The target is a DUF4183 domain-containing protein from Paenibacillus, or possibly one domain of it: MAISLVFPYSQAPGVGQGYYVAQDPLGTRGVVTVASTAGPVHLVITRYNAPTFEFTVPAGTTFSVSIGNVQTIGLLALGAPITGVLYYLIEA

The starting binder is a 126-residue nanobody: QVQLVESGGGLVQAGGSLRLSCAASGRTSDIIAVGWFRQAQGKEREFVATILWSSGSAYYTNSVKGRFTISRDDATNTVYLQMNSLKPEDTAIYYCAARTPEAFRNPGVEYRFNYWGQGTQVTVSS

The site consists mostly of strands. The nanobody's CDR3 loop follows a glycine-rich stretch of the target, from Gly14 to Val21, while CDR2 gathers around the target's Leu78 and CDR1 reaches its Val44. Residues are numbered sequentially along each chain, with no antibody scheme.

Every structure and binding effect here is computed, and none has been measured. Each step edits the best design so far, which we call the template.

Q: Pro107, in the binder's CDR3, rests against the target's Tyr19, Tyr20 and Val21. How would you characterise the predicted outcome of Pro107→Ser?

A: Impaired binding, so the template stays. The variant has no reliable pose. Small, polar serine probably offers this greasy patch too little surface.

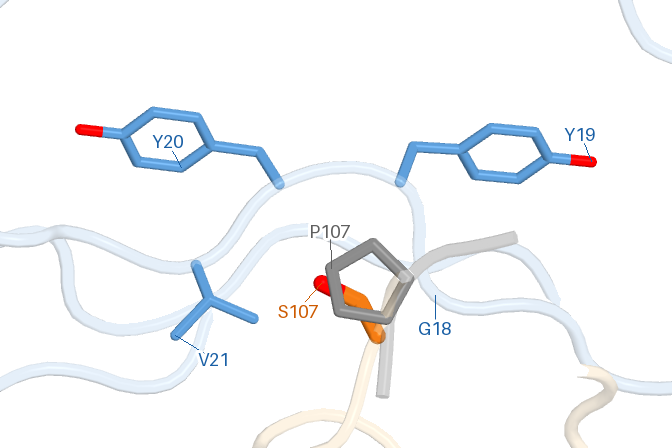
Pro107→Ser beside target Tyr19, Tyr20 and Val21, with the old side chain in gray, the new one in orange and the target's residues in blue. Throughout, dashed lines are the polar contacts of just the one model drawn; the text counts only contacts that most of the models share.

Q: In CDR2, Thr50 touches target Leu78, and Leu52 touches both Leu78 and His42. In CDR3, Gly108 forms a backbone hydrogen bond with target Gly18. Would you keep Thr50→Val, Leu52→Asp and Gly108→Leu together, or drop them?

A: Drop them; predicted binding suffers badly, and the pose becomes uncertain. A charge beside Leu78 or bulk at the backbone pairing could be responsible, but the edits can't be separated.

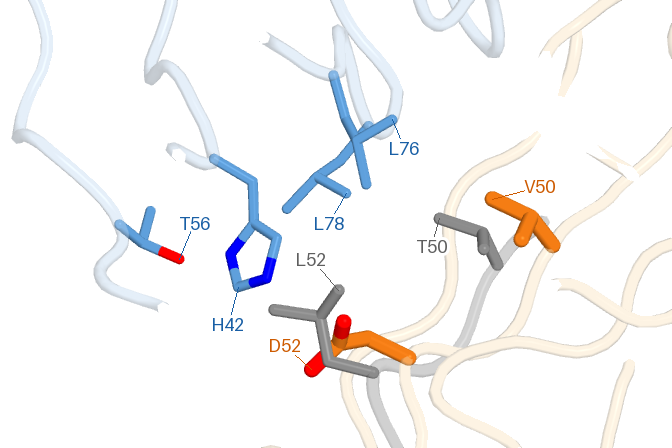
Leu52→Asp and Thr50→Val near target His42, Leu76 and Leu78.

Q: The binder's Phe104 lies against target Gly16, Gln17, Val44 and Gly74. Where does Phe104→Trp stand relative to the template when joined by Leu52→Phe, at the His42 and Leu78 contact, and Gly108→Ser, opposite Gly18?

A: Far behind in predicted binding, and discarded. The binder can't be placed with confidence. All three side chains grow, so crowding is plausible.

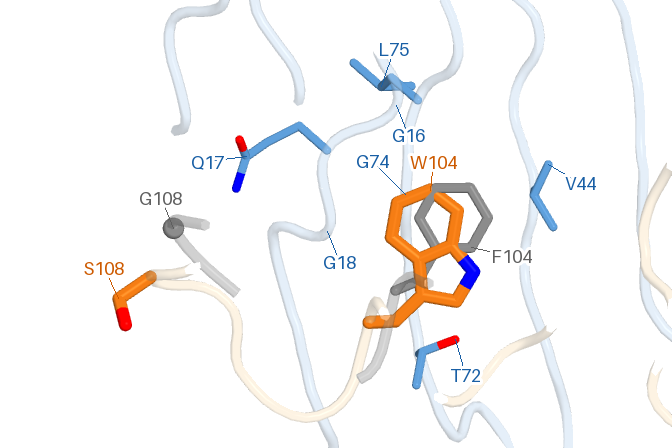
Phe104→Trp and Gly108→Ser near target Gln17, Gly18, Val44 and Gly74.

Q: Back at the proline on the target's Tyr19, Tyr20 and Val21, does Pro107→Lys strengthen or weaken the modelled complex?

A: It weakens it, and the proline stays. No clear pose emerges. A long, charged chain seems a poor substitute for a compact one on this patch.

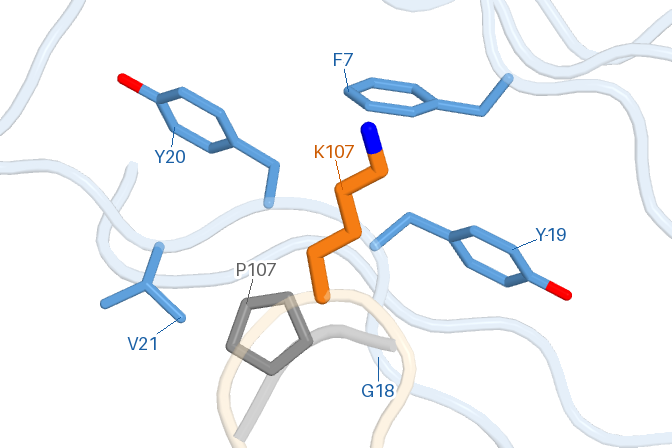
Pro107→Lys beside target Tyr19, Tyr20 and Val21.

Q: Tyr59 in CDR2 leans on target Leu78, while Val109 in CDR3 only grazes target Gln17 and Gly18. What is the predicted outcome of Tyr59→Trp with Val109→Asn?

A: Poorer binding, so neither is adopted. Tryptophan may fit badly against Leu78, though with two edits and no trustworthy pose that is a guess.

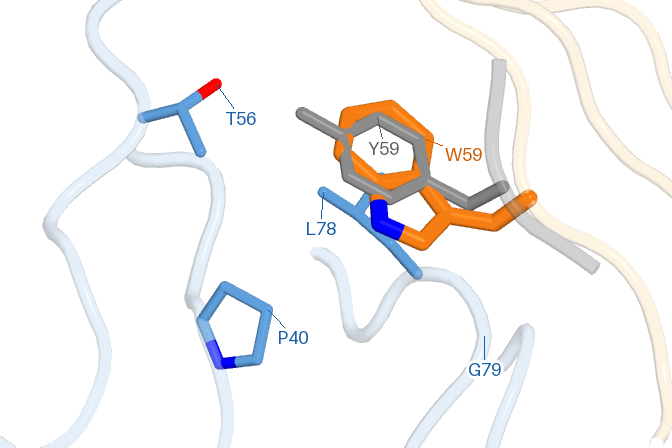
Tyr59→Trp near target Leu78 and Gly79.

Q: Now the same contact with target Leu78 is edited alone. Would you keep Tyr59→Ser?

A: No; binding is expected to suffer, and the pose is again unresolved. Serine probably can't cover the leucine as tyrosine's ring does.

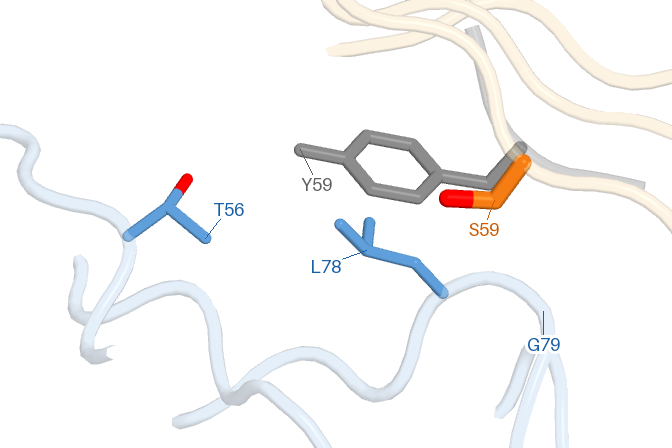
Tyr59→Ser near target Leu78 and Gly79.

Q: Arg112 in CDR3 just brushes target Gly16. Where does Arg112→Asp stand against the template?

A: About level in predicted binding, so arginine remains. Aspartate skims target Gly14 and Gly16. The charge reversal probably matters little because neither side chain engages much.

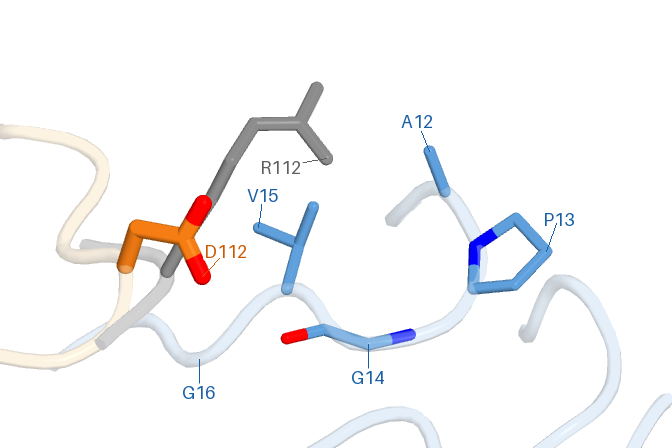
Arg112→Asp near target Gly14, Val15 and Gly16.

Q: Arg99 in CDR3 hydrogen-bonds to the backbone of target Gly14 and presses on Leu76. Does Arg99→His strengthen or weaken the modelled complex?

A: It strengthens it, and this becomes the template. Histidine keeps the Leu76 contact but loses the hydrogen bond, so the contacts don't explain the gain. A shorter, mostly neutral side chain may be easier to bury here.

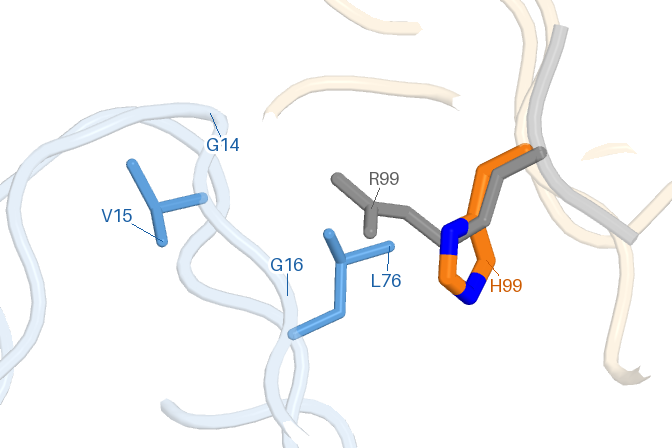
Arg99→His near target Gly14, Gly16 and Leu76.

Q: The binder's Leu52 sits on target His42 and Leu78, and its Tyr111 pairs backbone to backbone with target Gly16. How would you characterise Leu52→Thr with Tyr111→Asn?

A: Predicted binding is impaired, and both are dropped. Asn111 preserves the pairing, and the binder's Thr50 picks up contact with Leu78, including a hydrogen bond to its backbone. The new threonine still reaches Leu78 but misses His42, which may be the cost.

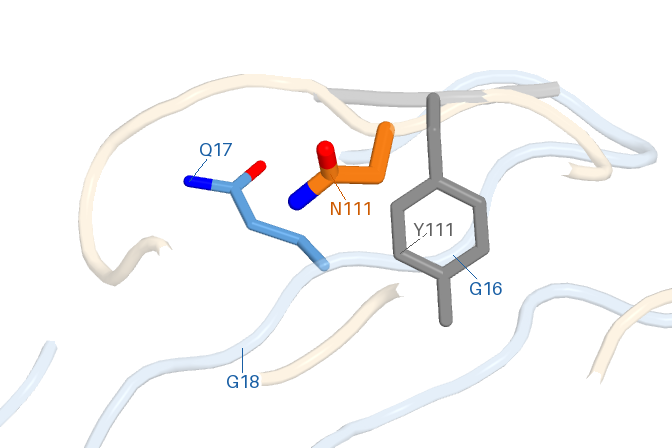
Tyr111→Asn beside target Gly16, Gln17 and Gly18.

Q: Take that leucine on target His42 and Leu78 again, along with Val109, which lightly touches target Gly16 to Gly18. Would you keep Leu52→His with Val109→Phe?

A: Drop them; predicted binding falls. Yet the histidine retains both contacts and hydrogen-bonds to target His42 and Glu54, while the binder's Thr50 bonds to the Leu78 backbone. Phe109 only skims Gln17. The contacts don't account for the loss, though new hydrogen bonds need not repay the cost of shedding water.

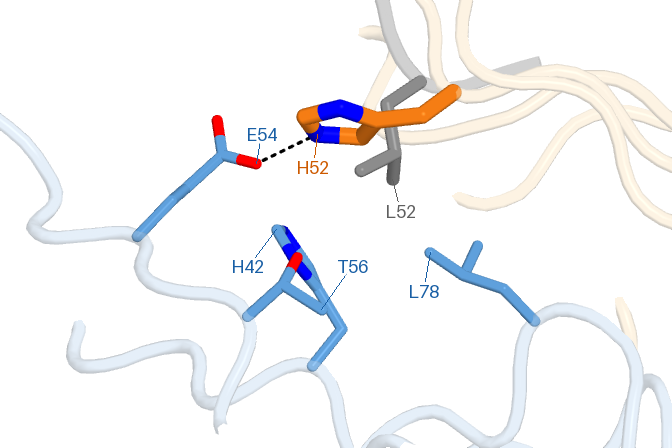
Leu52→His among target His42, Glu54 and Leu78.

Q: Pro101 in CDR3 touches target Thr46, and Tyr111 holds the backbone pairing with target Gly16. Where does Pro101→Lys with Tyr111→Ser stand?

A: Ahead in predicted binding, and both enter the template. Lys101 keeps Thr46 and reaches the target's Thr52, hydrogen-bonding to it. Ser111 retains the pairing and adds a side-chain bond to the Gly16 backbone, which the binder's His99 now also bonds to. Lysine's reach and serine's short hydroxyl both look useful, but neither is tested alone.

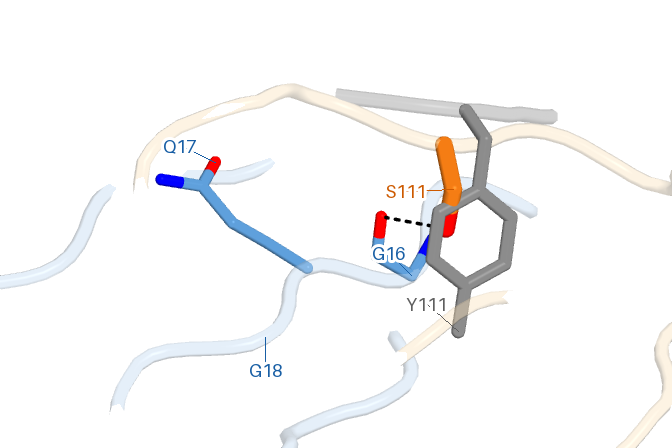
Tyr111→Ser beside target Gly16, Gln17 and Gly18.

Q: Phe104 spans target Gly16 to Gly18, Val44 and Gly74, and Leu52 still covers target His42 and Leu78. Does Leu52→Phe with Phe104→Ser strengthen or weaken the complex?

A: It is predicted to weaken it greatly, leaving no dependable pose, and the template holds. Serine would leave a hydrophobic spot largely empty. However, Leu52→Phe also appeared in an earlier large setback and may share the blame.

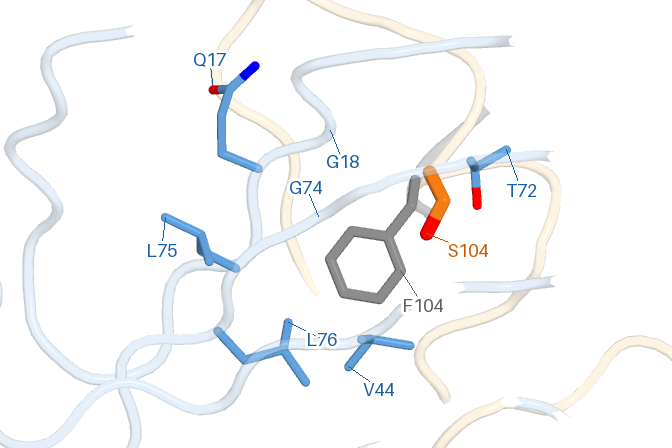
Phe104→Ser near target Gln17, Gly18, Val44 and Gly74.

Q: What is the predicted outcome of Phe104→Leu alone, replacing the ring that bridges the target's Gly16 to Gly18 stretch, Val44 and Gly74?

A: Impaired binding, so phenylalanine stays. Leucine holds Val44 and Gly74 but no longer reaches Gly16 to Gly18. In this template, that lost coverage probably matters.

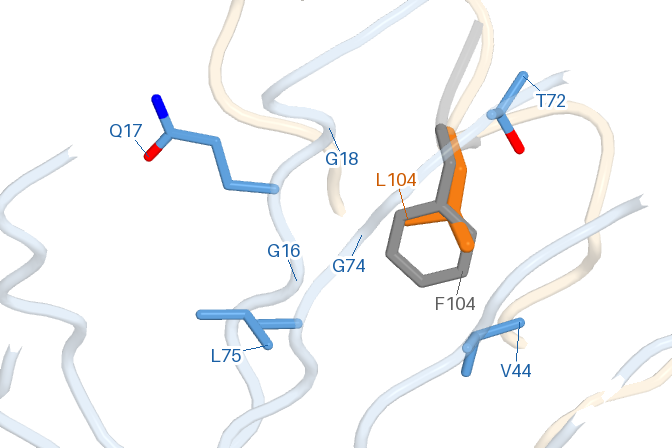
Phe104→Leu near target Gly16 to Gly18, Val44 and Gly74.

Q: In CDR3, Arg105 hydrogen-bonds to target Gln71, and Glu110 rests on target Val15. Would you keep Arg105→Tyr with Glu110→Gln?

A: Either way; predicted binding hardly shifts, and the template is unchanged. Tyr105 trades its hydrogen bond for contact with target Thr72. Gln110 keeps Val15 and bonds to target Gln17 and the Ser10 backbone, while the binder's Ser111 loses its side-chain bond to Gly16. Gains and losses may cancel.

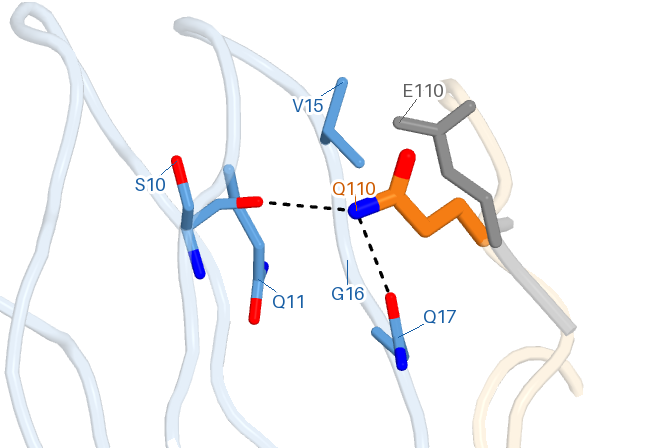
Glu110→Gln near target Ser10, Val15 and Gln17.

Q: Ile32 in CDR1 sits against target Val44. Where does Ile32→Thr stand relative to the template?

A: Behind in predicted binding, so isoleucine stays. Threonine only brushes Val44 and its neighbours. The binder's His99 also loses its hold on target Gly16, and Lys101 its bond to target Thr52, suggesting that this hydrophobic contact helps seat CDR3 too.

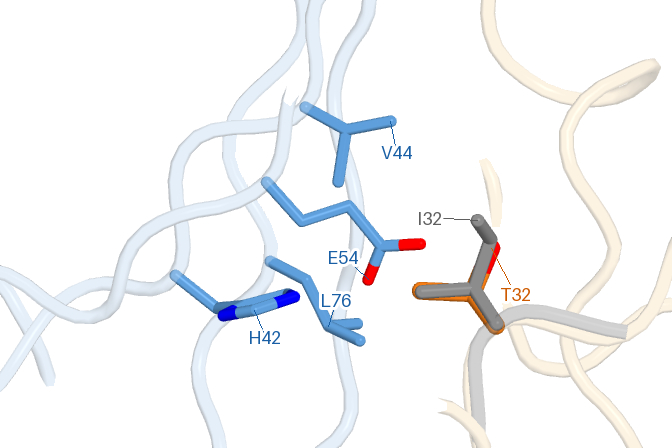
Ile32→Thr near target His42, Val44, Glu54 and Leu76.

Q: Does Glu110→Thr, at the binder's contact with target Val15, strengthen or weaken the modelled complex?

A: Neither, so glutamate remains. Threonine gives up Val15 for a hydrogen bond to target Gln17, apparently an even trade.

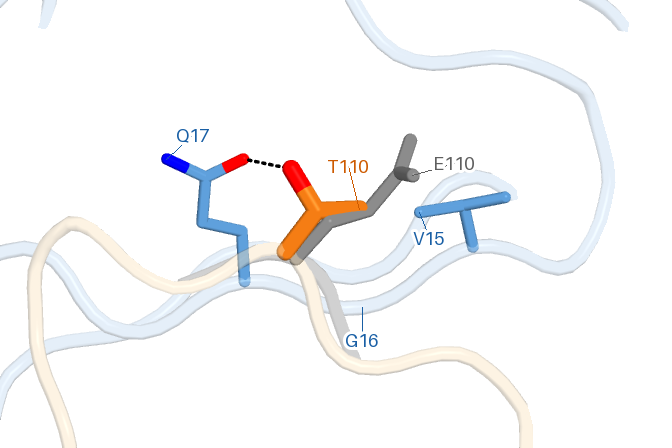
Glu110→Thr near target Val15, Gly16 and Gln17.

Q: Pro107 still lies on target Tyr19, Tyr20 and Val21, and Val109 grazes target Gln17 and Gly18. How would you characterise Pro107→Thr with Val109→Pro?

A: Improved predicted binding, making this the template. Thr107 settles against Gly18 and Tyr19, and its backbone hydrogen-bonds to Gln17, something proline's nitrogen cannot do. Pro109 makes no lasting contact but may stiffen the loop. Framework residues Phe37 and Phe47 close in on target Gly14, while His99 loses target Leu76 and its bond to Gly16, and Lys101 its bond to target Thr52. The binder seems to reseat, and the credit belongs to the pair.

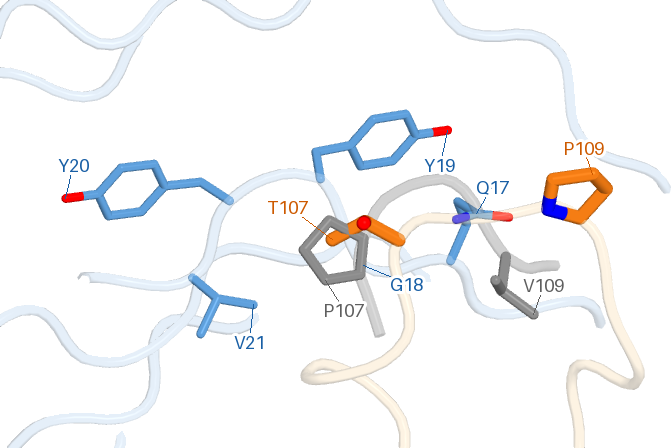
Pro107→Thr and Val109→Pro along target Gln17 to Val21.

Q: With Thr107 now on target Gly18 and Tyr19 and bonded to Gln17, would you keep Thr107→Lys?

A: Drop it; predicted binding suffers. Lysine touches Gly18 and Tyr19 but loses the hydrogen bond. The binder's Phe37 also leaves target Gly14, and Phe104 leaves Gly18. Lysine has now lost to both proline and threonine, suggesting that a compact side chain seats the loop better.

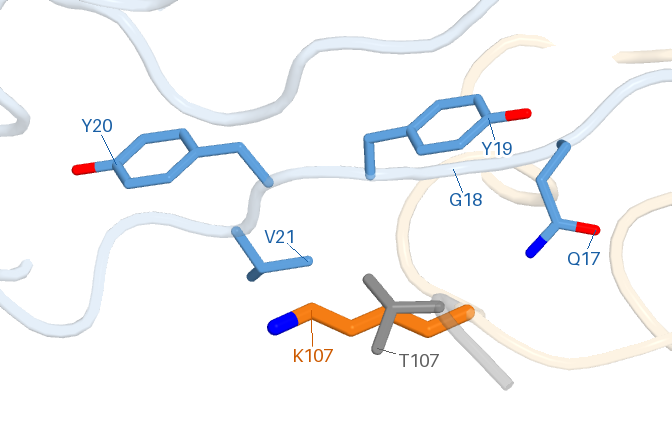
Thr107→Lys beside target Gln17, Gly18 and Tyr19.

Q: In CDR3, Phe104 covers target Gln17, Gly18, Val44 and Gly74, Arg112 skims Gly16 and Gln17, and Phe113 rests on Gly14. Where does the combination of Phe104→Leu, Arg112→Asp and Phe113→His stand?

A: Ahead in predicted binding, and all three are carried forward. Leu104 keeps Val44 and Gly74, Asp112 has no persistent contact, and His113 hydrogen-bonds to the Gly14 backbone. In earlier templates, the leucine alone hurt and the aspartate alone made little difference. That makes histidine a tempting explanation, but it is never isolated, and the surrounding loop has changed.

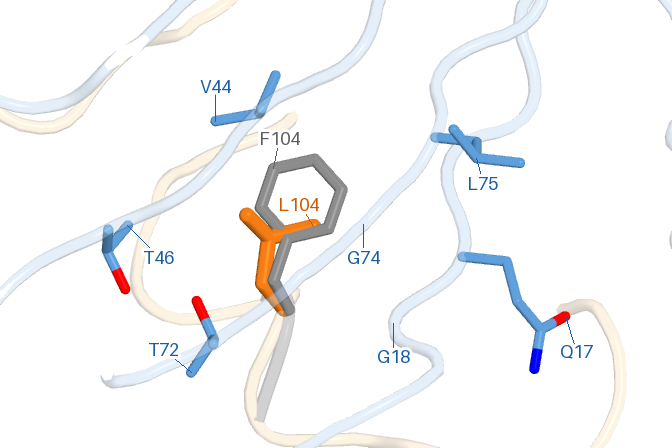
Phe104→Leu near target Gln17, Gly18, Val44 and Gly74.

That design is the best overall, with a confidently modelled interface and far better predicted binding than the start. It carries Arg99→His, Pro101→Lys, Phe104→Leu, Pro107→Thr, Val109→Pro, Tyr111→Ser, Arg112→Asp and Phe113→His, all in CDR3.

Its sequence is: QVQLVESGGGLVQAGGSLRLSCAASGRTSDIIAVGWFRQAQGKEREFVATILWSSGSAYYTNSVKGRFTISRDDATNTVYLQMNSLKPEDTAIYYCAAHTKEALRNTGPESDHNYWGQGTQVTVSS

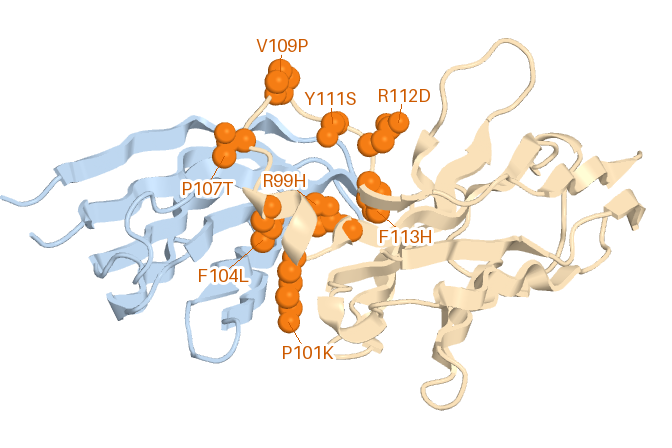
The whole final complex, with the target in pale blue, the binder in pale orange and side chains that differ from the start as orange spheres.

So what does this target want? The predictions favor hydrophobic cover for its Val44 and Leu78. The binder's Ile32 and a sizeable nonpolar residue at 104 serve Val44, with leucine succeeding only alongside other edits. Thr50, Leu52 and Tyr59 surround Leu78, and framework Phe37 and Phe47 meet the target's Gly14.

Along the target's glycine-rich stretch, where backbone is exposed, the predictions favor modestly sized polar partners: His99 against Gly16, Thr107 against Gly18 and Tyr19, and His113 bonded to Gly14. Ser111 arrived together with Lys101, which reaches the target's Thr46 and Thr52. Only His99 among these shows its gain as a lone edit. Binder positions 110 and 112 appear tolerant.

The predictions argue against small polar residues at binder positions 32, 59 and 104, and against lysine at 107. Every variant replacing Leu52 or Gly108 also fares worse, although each carries other edits. Extra hydrogen bonds alone are no promise of better predicted binding.